Editing a nanobody against a MarR family regulator

The target is a MarR family transcriptional regulator from Euzebya pacifica.

Target sequence: MTDAEEPRWLDPTQMAAWVRLVQVMAWLPPKLDEALKPHGLNTFEYGILVSLSDAPNGQVPVSTLAARARGSQSRVSHAVTRLQAKGWVCRSASTTDRRLSIVTLTDAGRARLVAAAPDHVESVRESVIDVLDDEQLLGLGSACAAIARGLQPADLPGMAPPGPWD

Starting nanobody, numbered sequentially rather than by an antibody scheme: QVQLQESGGGLVQAGGSLRLSCAASGRTDIISIMGWFRQAPGTEREFVAAIFLRDGSTYYADSVKGRFTISIDKAKNTVYLQMNSLKPEDTAVYYCAAIRISGGLVVALYWGQGTQVTVSS

Structure prediction before any mutation:
Amino acid sequence: MTDAEEPRWLDPTQMAAWVRLVQVMAWLPPKLDEALKPHGLNTFEYGILVSLSDAPNGQVPVSTLAARARGSQSRVSHAVTRLQAKGWVCRSASTTDRRLSIVTLTDAGRARLVAAAPDHVESVRESVIDVLDDEQLLGLGSACAAIARGLQPADLPGMAPPGPWD
Amino acid sequence: QVQLQESGGGLVQAGGSLRLSCAASGRTDIISIMGWFRQAPGTEREFVAAIFLRDGSTYYADSVKGRFTISIDKAKNTVYLQMNSLKPEDTAVYYCAAIRISGGLVVALYWGQGTQVTVSS
Repeated sequence: MTDAEEPRWLDPTQMAAWVRLVQVMAWLPPKLDEALKPHGLNTFEYGILVSLSDAPNGQVPVSTLAARARGSQSRVSHAVTRLQAKGWVCRSASTTDRRLSIVTLTDAGRARLVAAAPDHVESVRESVIDVLDDEQLLGLGSACAAIARGLQPADLPGMAPPGPWD
Repeated sequence: QVQLQESGGGLVQAGGSLRLSCAASGRTDIISIMGWFRQAPGTEREFVAAIFLRDGSTYYADSVKGRFTISIDKAKNTVYLQMNSLKPEDTAVYYCAAIRISGGLVVALYWGQGTQVTVSS
């Protein structure tokens, strides 16, 4: 058998980089959740509140929230139920499609979103931003942008602000 | 690029009033939310009030509802915090904050330098 018929195995450098990415994906969310816990939130729930605040009238269909997070509608619906129980969002049926569930950010939810923002941002800084020098930060942004372009759902526009690598 | 300059702090007797100002300069077109936080010695920073620039809606911490009013003069890119019926518990350094939201994420947070408010009994 020739080398051309074997899988393209990762070389040692490629494996080391891949393992670090996997570790960050596994370890970062629980760390961010710690900073949000005093606010009654986890990172997934906070992302829902922020996404709603960015939408017109603070309203987004559940299906759109699920698509943006690459999550199932059931995971989003469960999180919305928890947020609704706290009074931070509410649900309604669409007036044009009764099966379409609309999530609306409440006044209390908007206040909670703002109150938690400094702790969330400081956690991101402590965990990711402040441990990198400028070259590493630019490299992270460039690498993640390249990877995300290939992963981006075809029916969703890009969601990140532009950086120097765009 | 967003710079925030606070003013209006000072010493006031309980029951009195103060108005804080926060002038924003630089890339003010990217700001989603402006607001106020405060921190007293030995305590954690706490949310006070915010205004969402898209629709002008305002939100308050329970401890200040009915006493404080946040407003904006968009022509001057300046946010105000009118503080009435002040209590000694309101004594703190007050910080102006600006938050940028893009793509469903908080992507930037800017702080002013802080202004001291002292309420004497």

All structures and outcomes here are computed, not measured, so real binding may differ.

The first mutant is R54F, and its predicted affinity stands far below that of the running best, the starting design. In CDR2, the binder's Arg54 forms a salt bridge with the target's Asp54 (the shared number is a coincidence) and hydrogen bonds to its backbone. A phenylalanine side chain can do neither, which may explain the loss, though the mutant has no reliable modelled pose to inspect.

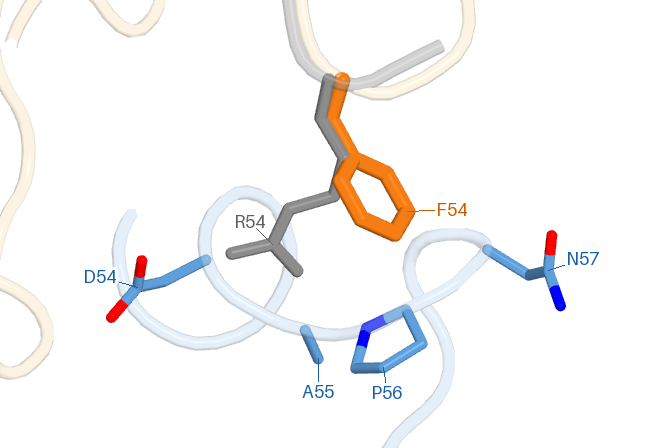
R54F near target Asp54, Ala55, Pro56 and Asn57, with the old side chain in gray, the new one in orange and target residues in blue. These views use one predicted model apiece and draw its polar contacts as dashes; the text goes by what most predictions agree on, which may be fewer bonds.

Next is the binder carrying R54Q, which is predicted to underperform the running best. Glutamine can still donate hydrogen bonds, but it is shorter than arginine and has no charge to pair with target Asp54. Its placement is uncertain, so I can only infer that polarity alone is not enough in this design.

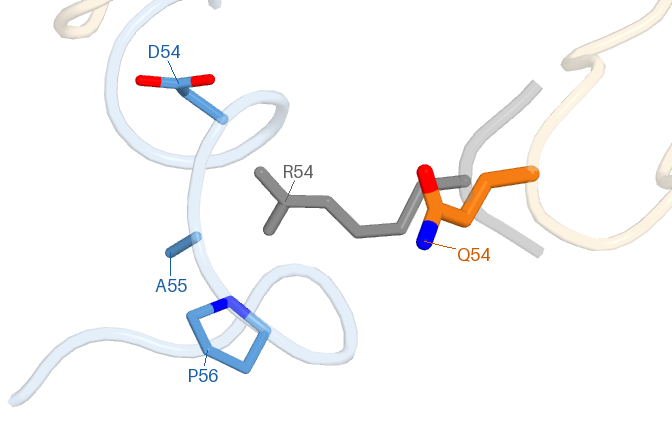
R54Q beside target Asp54, Ala55 and Pro56.

The R54N mutant's predicted affinity sinks below the running best. Asparagine offers the same neutral amide with even less reach, and again no dependable complex emerges. Losing the salt bridge to target Asp54 is a plausible cause, and the binder keeps Arg54.

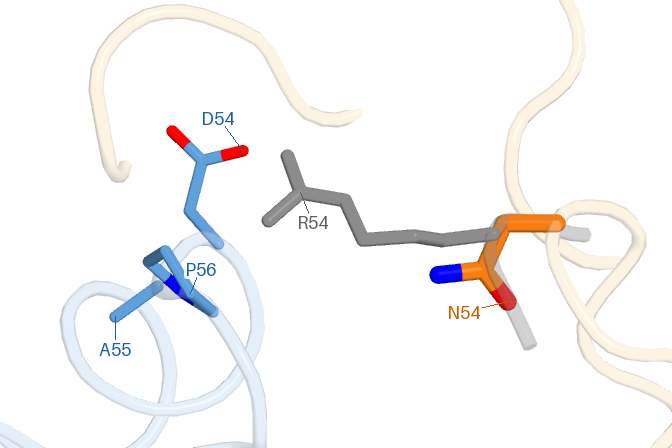
R54N beside target Asp54, Ala55 and Pro56.

Carrying R54W and S102D, the binder is expected to bind far worse than the running best. Tryptophan removes the charge that pairs with target Asp54. In CDR3, Ser102 only grazes target Asp54, Met159 and Pro161, and an aspartate there could repel the first of these. With two edits and an unresolved pose, the blame cannot be divided.

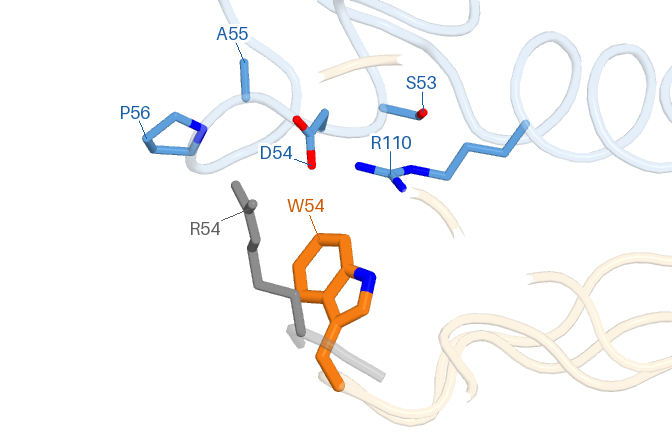
R54W among target Ser53, Asp54, Ala55, Pro56 and Arg110.

When you put I101W into the binder, predicted affinity falls sharply. Ile101 in CDR3 rests against target Val50 and Asp54. The mutant cannot be placed with confidence, but a reasonable guess is that the indole ring is too large for the space isoleucine fills.

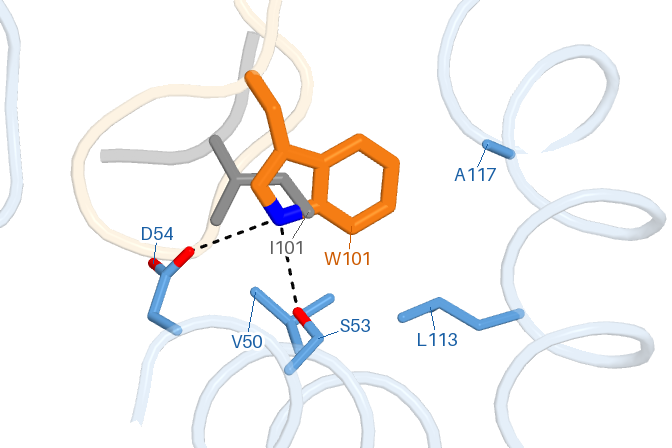
I101W with target Val50, Ser53, Asp54, Leu113 and Ala117.

If the binder undergoes I101P, its complex is expected to form less readily. There is no trustworthy pose here either. Proline restricts the backbone and probably cannot reproduce isoleucine's packing on target Val50 and Asp54, so both edits at this position suggest that shape matters. Ile101 stays.

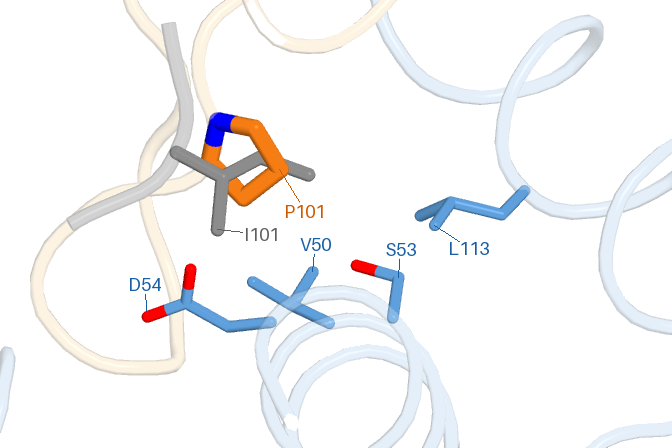
I101P with target Val50, Ser53, Asp54 and Leu113.

Predicted affinity after S102Y stands far above that of the running best. Where the small serine in CDR3 hardly reaches the target, tyrosine lies against Ala160 and Pro161 in a target loop. Aromatic rings pack well on proline, and covering this nonpolar patch is the likely source of the gain. S102Y is carried forward.

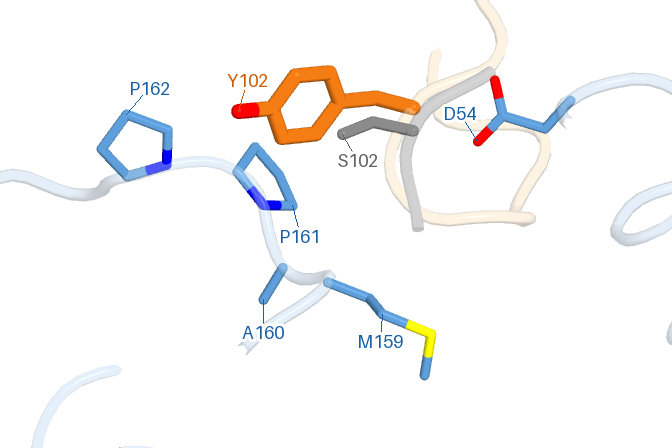
S102Y with target Asp54, Met159, Ala160, Pro161 and Pro162.

Now take this binder carrying Y59R, which is predicted to underperform the running best by a wide margin. Tyr59 in CDR2 sits on target Asp107, Arg110 and Ala111 and hydrogen bonds to Arg110. The mutant's binding geometry is unclear, but a long, positive side chain may be unwelcome beside target Arg110, even with Asp107 nearby.

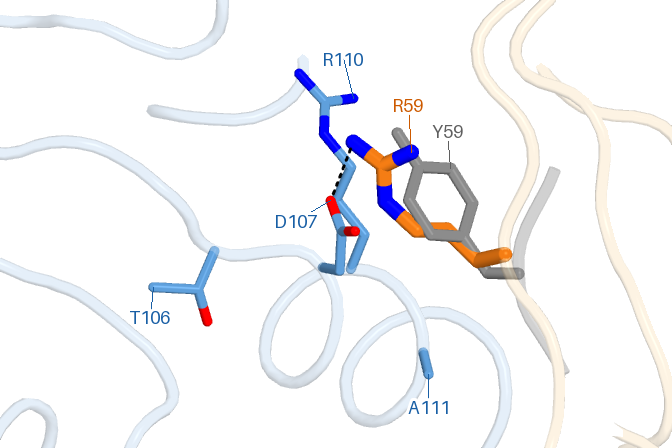
Y59R with target Thr106, Asp107, Arg110 and Ala111.

The G104R mutant's computed affinity drops far below the running best. Gly104 in CDR3 uses its backbone to hydrogen bond to target Asp54. Arginine might look like a good partner for that acid, yet no convincing pose results. Glycine fits tight spaces and unusual backbone angles, and the contact may depend on one or both.

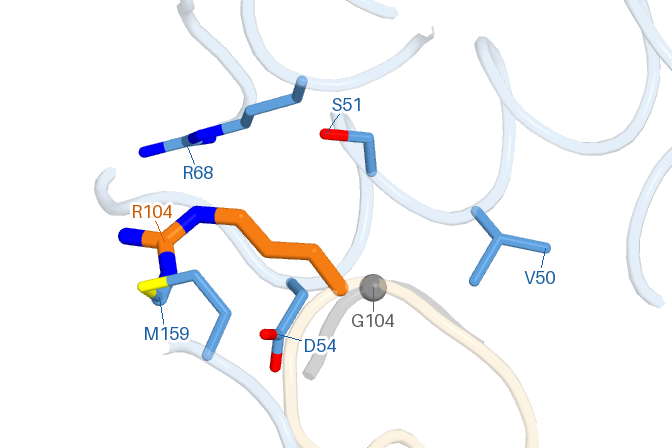
G104R with target Val50, Ser51, Asp54, Arg68 and Met159.

Carrying Y59N, the binder is predicted to bind better than the running best. Asparagine gives up tyrosine's hydrogen bond to target Arg110 and makes one to the backbone of Asp107, while still touching Arg110 and Ala111. The binder's Asp55 also gains a salt bridge with Arg110, so perhaps the smaller residue frees that arginine for a charged partner. Y59N joins S102Y in the running best.

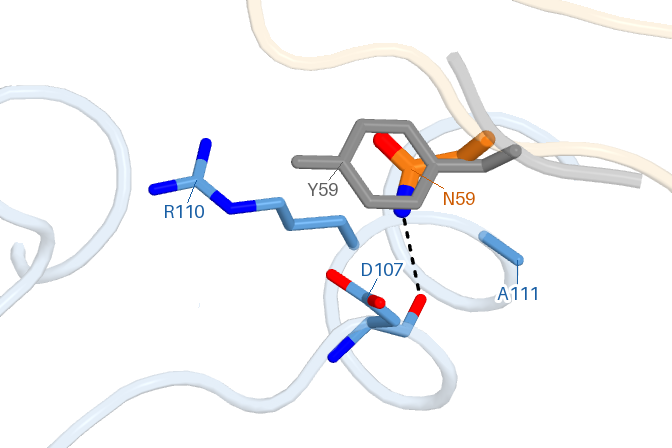
Y59N with target Asp107, Arg110 and Ala111.

When you put S57G into the binder, predicted affinity holds about steady. Ser57 in CDR2 only brushes target Arg110, and glycine makes no consistent contact. The serine side chain seems to contribute little, and the edit is not kept.

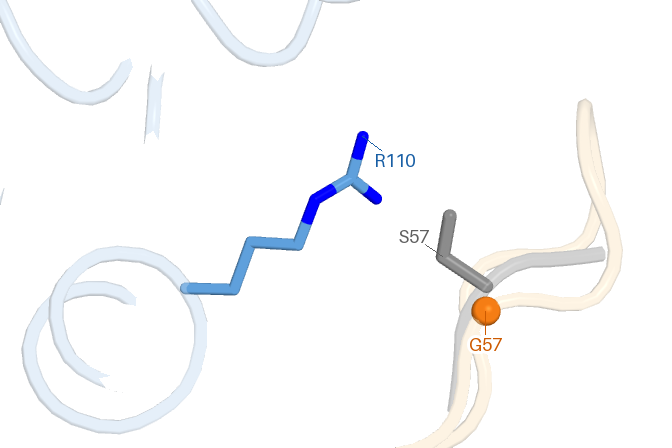
S57G near target Arg110.

If the binder undergoes I33T and Y102I, its complex is expected to form far less readily. Ile33 in CDR1 contacts target Val114, while Tyr102 at this stage covers target Met159, Ala160 and Pro161. Threonine brings a hydroxyl to a nonpolar contact, and isoleucine removes the aromatic face. Either could hurt, but the edits come together and the pose is unreliable, so neither can be singled out.

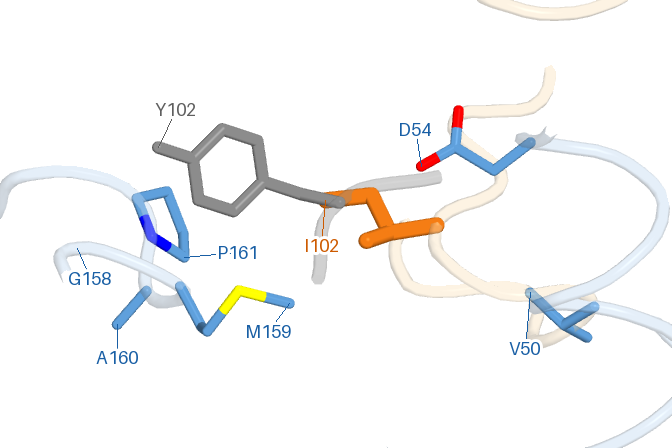
Y102I, laid onto the earlier design's pose, with target Val50, Asp54, Met159, Ala160 and Pro161.

Predicted affinity after R54I stands roughly level with that of the running best. In this background the binder's Arg54 has only its hydrogen bond to the backbone of target Asp54, without the salt bridge. Isoleucine trades that for packing on target Ala55 and Pro56, and the binder's Asp55 picks up a hydrogen bond to the backbone of target Asn57. Those contacts seem to cover the loss. The earlier edits here were made on a different background, so the contrast need not come from isoleucine alone. Arg54 stays.

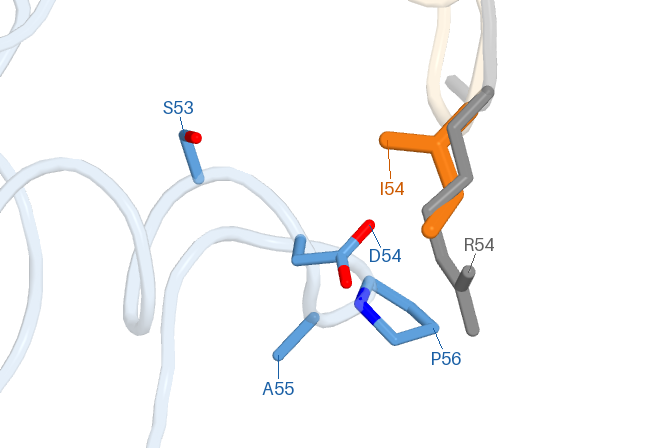
R54I with target Ser53, Asp54, Ala55 and Pro56.

Here is the binder carrying F52Y and N59V, which is predicted to outperform the running best. In CDR2, Tyr52 keeps phenylalanine's packing on target Arg110 and Val114 and adds a hydrogen bond to the Arg110 backbone. Val59 loses asparagine's hydrogen bond but fits against target Asp107, Arg110 and Ala111. Elsewhere, the binder's Ile99 gains contact with target Val114, and Tyr102 lets go of target Met159. A closer fit along this helix may explain the gain, though neither edit can take the credit alone. Both are carried forward.

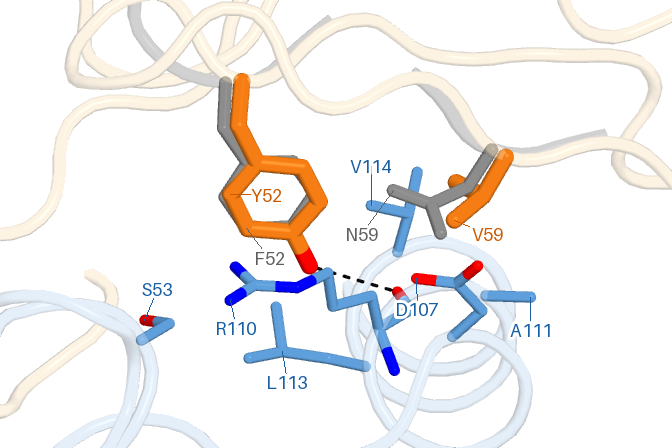
F52Y and N59V with target Asp107, Arg110, Ala111, Leu113 and Val114.

The G103D mutant's predicted affinity stays about level with the running best. Gly103 in CDR3 skims target Asp54 and Met159. Aspartate reaches target Ala160, but the binder's Tyr102 loses its contact with Pro161. The two changes may cancel, and the running best is unchanged.

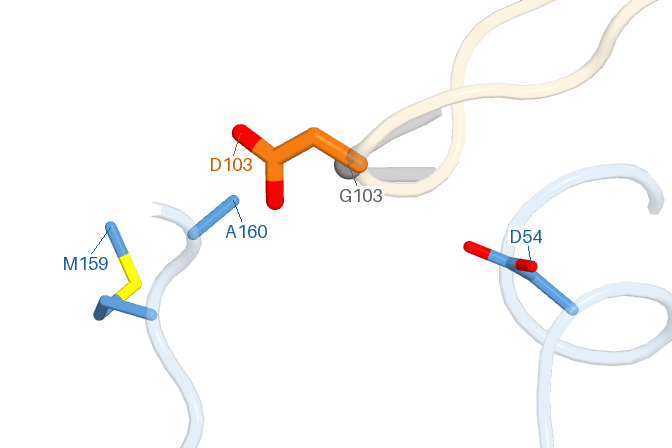
G103D with target Asp54, Met159 and Ala160.

Carrying Y52R, the binder is predicted to bind far worse than the running best. Arginine abandons tyrosine's contacts with target Arg110 and Val114 and instead hydrogen bonds to the backbones of target Ser53 and Ala55. The salt bridge from binder Asp55 to Arg110 also disappears. The new hydrogen bonds apparently cannot repay the lost ring packing and charge pair.

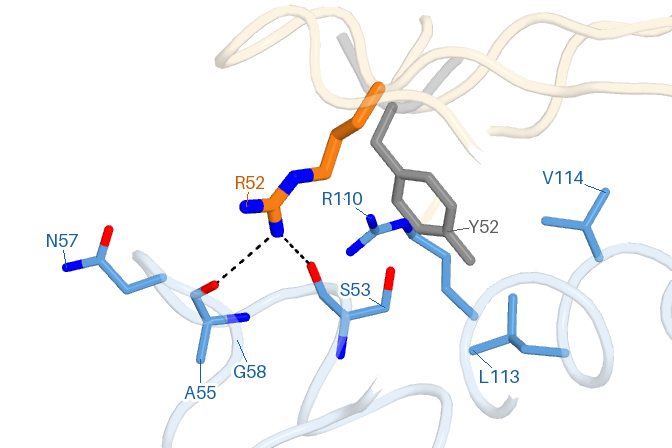
Y52R with target Ser53, Ala55, Arg110, Leu113 and Val114.

When you put Y52R and G103L into the binder together, predicted affinity falls far below the running best. Leu103 does more than glycine, lying against target Met159 and Ala160 and hydrogen bonding through its backbone to target Asp54. However, Arg52 again gives up tyrosine's packing, bonds to the backbones of target Ser53, Ala55 and Pro56, and puts its charge near Arg110, which loses its salt bridge to binder Asp55. Since Y52R alone is so costly, it probably dominates here, and the value of G103L by itself is unknown.

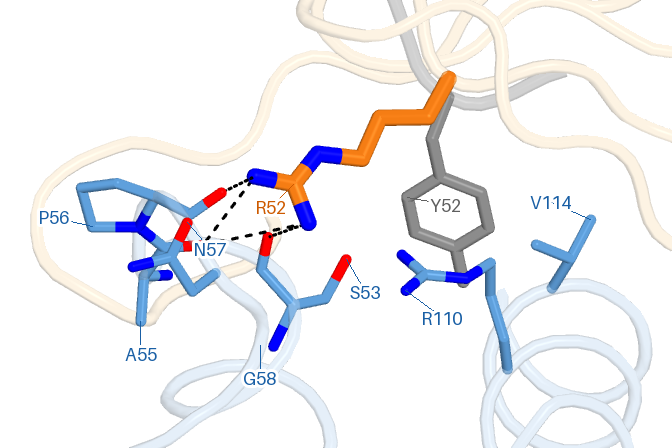
Y52R with target Ser53, Ala55, Pro56, Arg110 and Val114.

If the binder undergoes S57D, its complex is expected to form about as readily as that of the running best. Serine's faint contact with target Arg110 becomes packing and a salt bridge, and the binder's Tyr102 regains target Met159. But binder Asp55 loses its own bridge to Arg110, so the arginine seems merely to change partners. The edit is not kept.

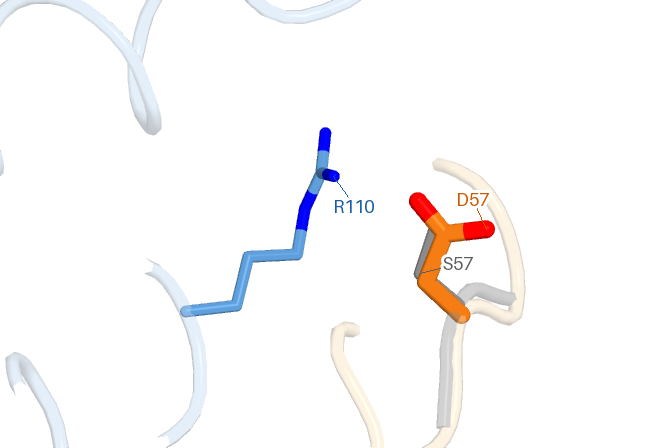
S57D near target Arg110.

The best design overall carries F52Y, Y59V (by way of asparagine) and S102Y. It has a confidently modelled interface and is predicted to bind far better than the starting nanobody.

Final sequence: QVQLQESGGGLVQAGGSLRLSCAASGRTDIISIMGWFRQAPGTEREFVAAIYLRDGSTVYADSVKGRFTISIDKAKNTVYLQMNSLKPEDTAVYYCAAIRIYGGLVVALYWGQGTQVTVSS

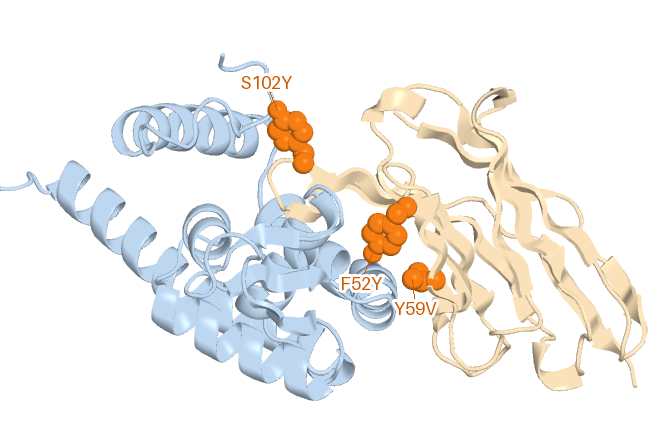
The whole final complex, with the target in pale blue, the binder in pale orange and side chains that differ from the start as orange spheres.

Against this target, the predictions favor a broad nonpolar surface over the helical stretch from Asp107 to Val121. Target Val114 is the center, surrounded by the binder's Ile33, Phe37, Phe47, Ala50, Tyr52 and Ile99, while binder Leu109 and Trp111 extend the contact to Pro118. In CDR3, Ile101 and Val106 cover target Val50. Several of these positions are never edited, so their role rests on modelled contacts alone.

The clearest predicted gain from a single edit is tyrosine at binder position 102, against target Ala160 and Pro161. Around target Arg110, the predictions favor an aromatic ring at 52, a compact neutral residue such as valine or asparagine at 59, and one acidic partner, Asp55, with no clear benefit from a second at 57. Target Asp54 is well served by the binder's Arg54 and the backbone of Gly104, although isoleucine at 54 is tolerated in one background.

The predictions disfavor arginine at 52, 59 or 104, tryptophan or proline at 101, and, at least in the starting design, phenylalanine or a neutral amide at 54. They also suggest judging each new contact by what it displaces, since an added hydrogen bond or salt bridge can cost one the binder already has.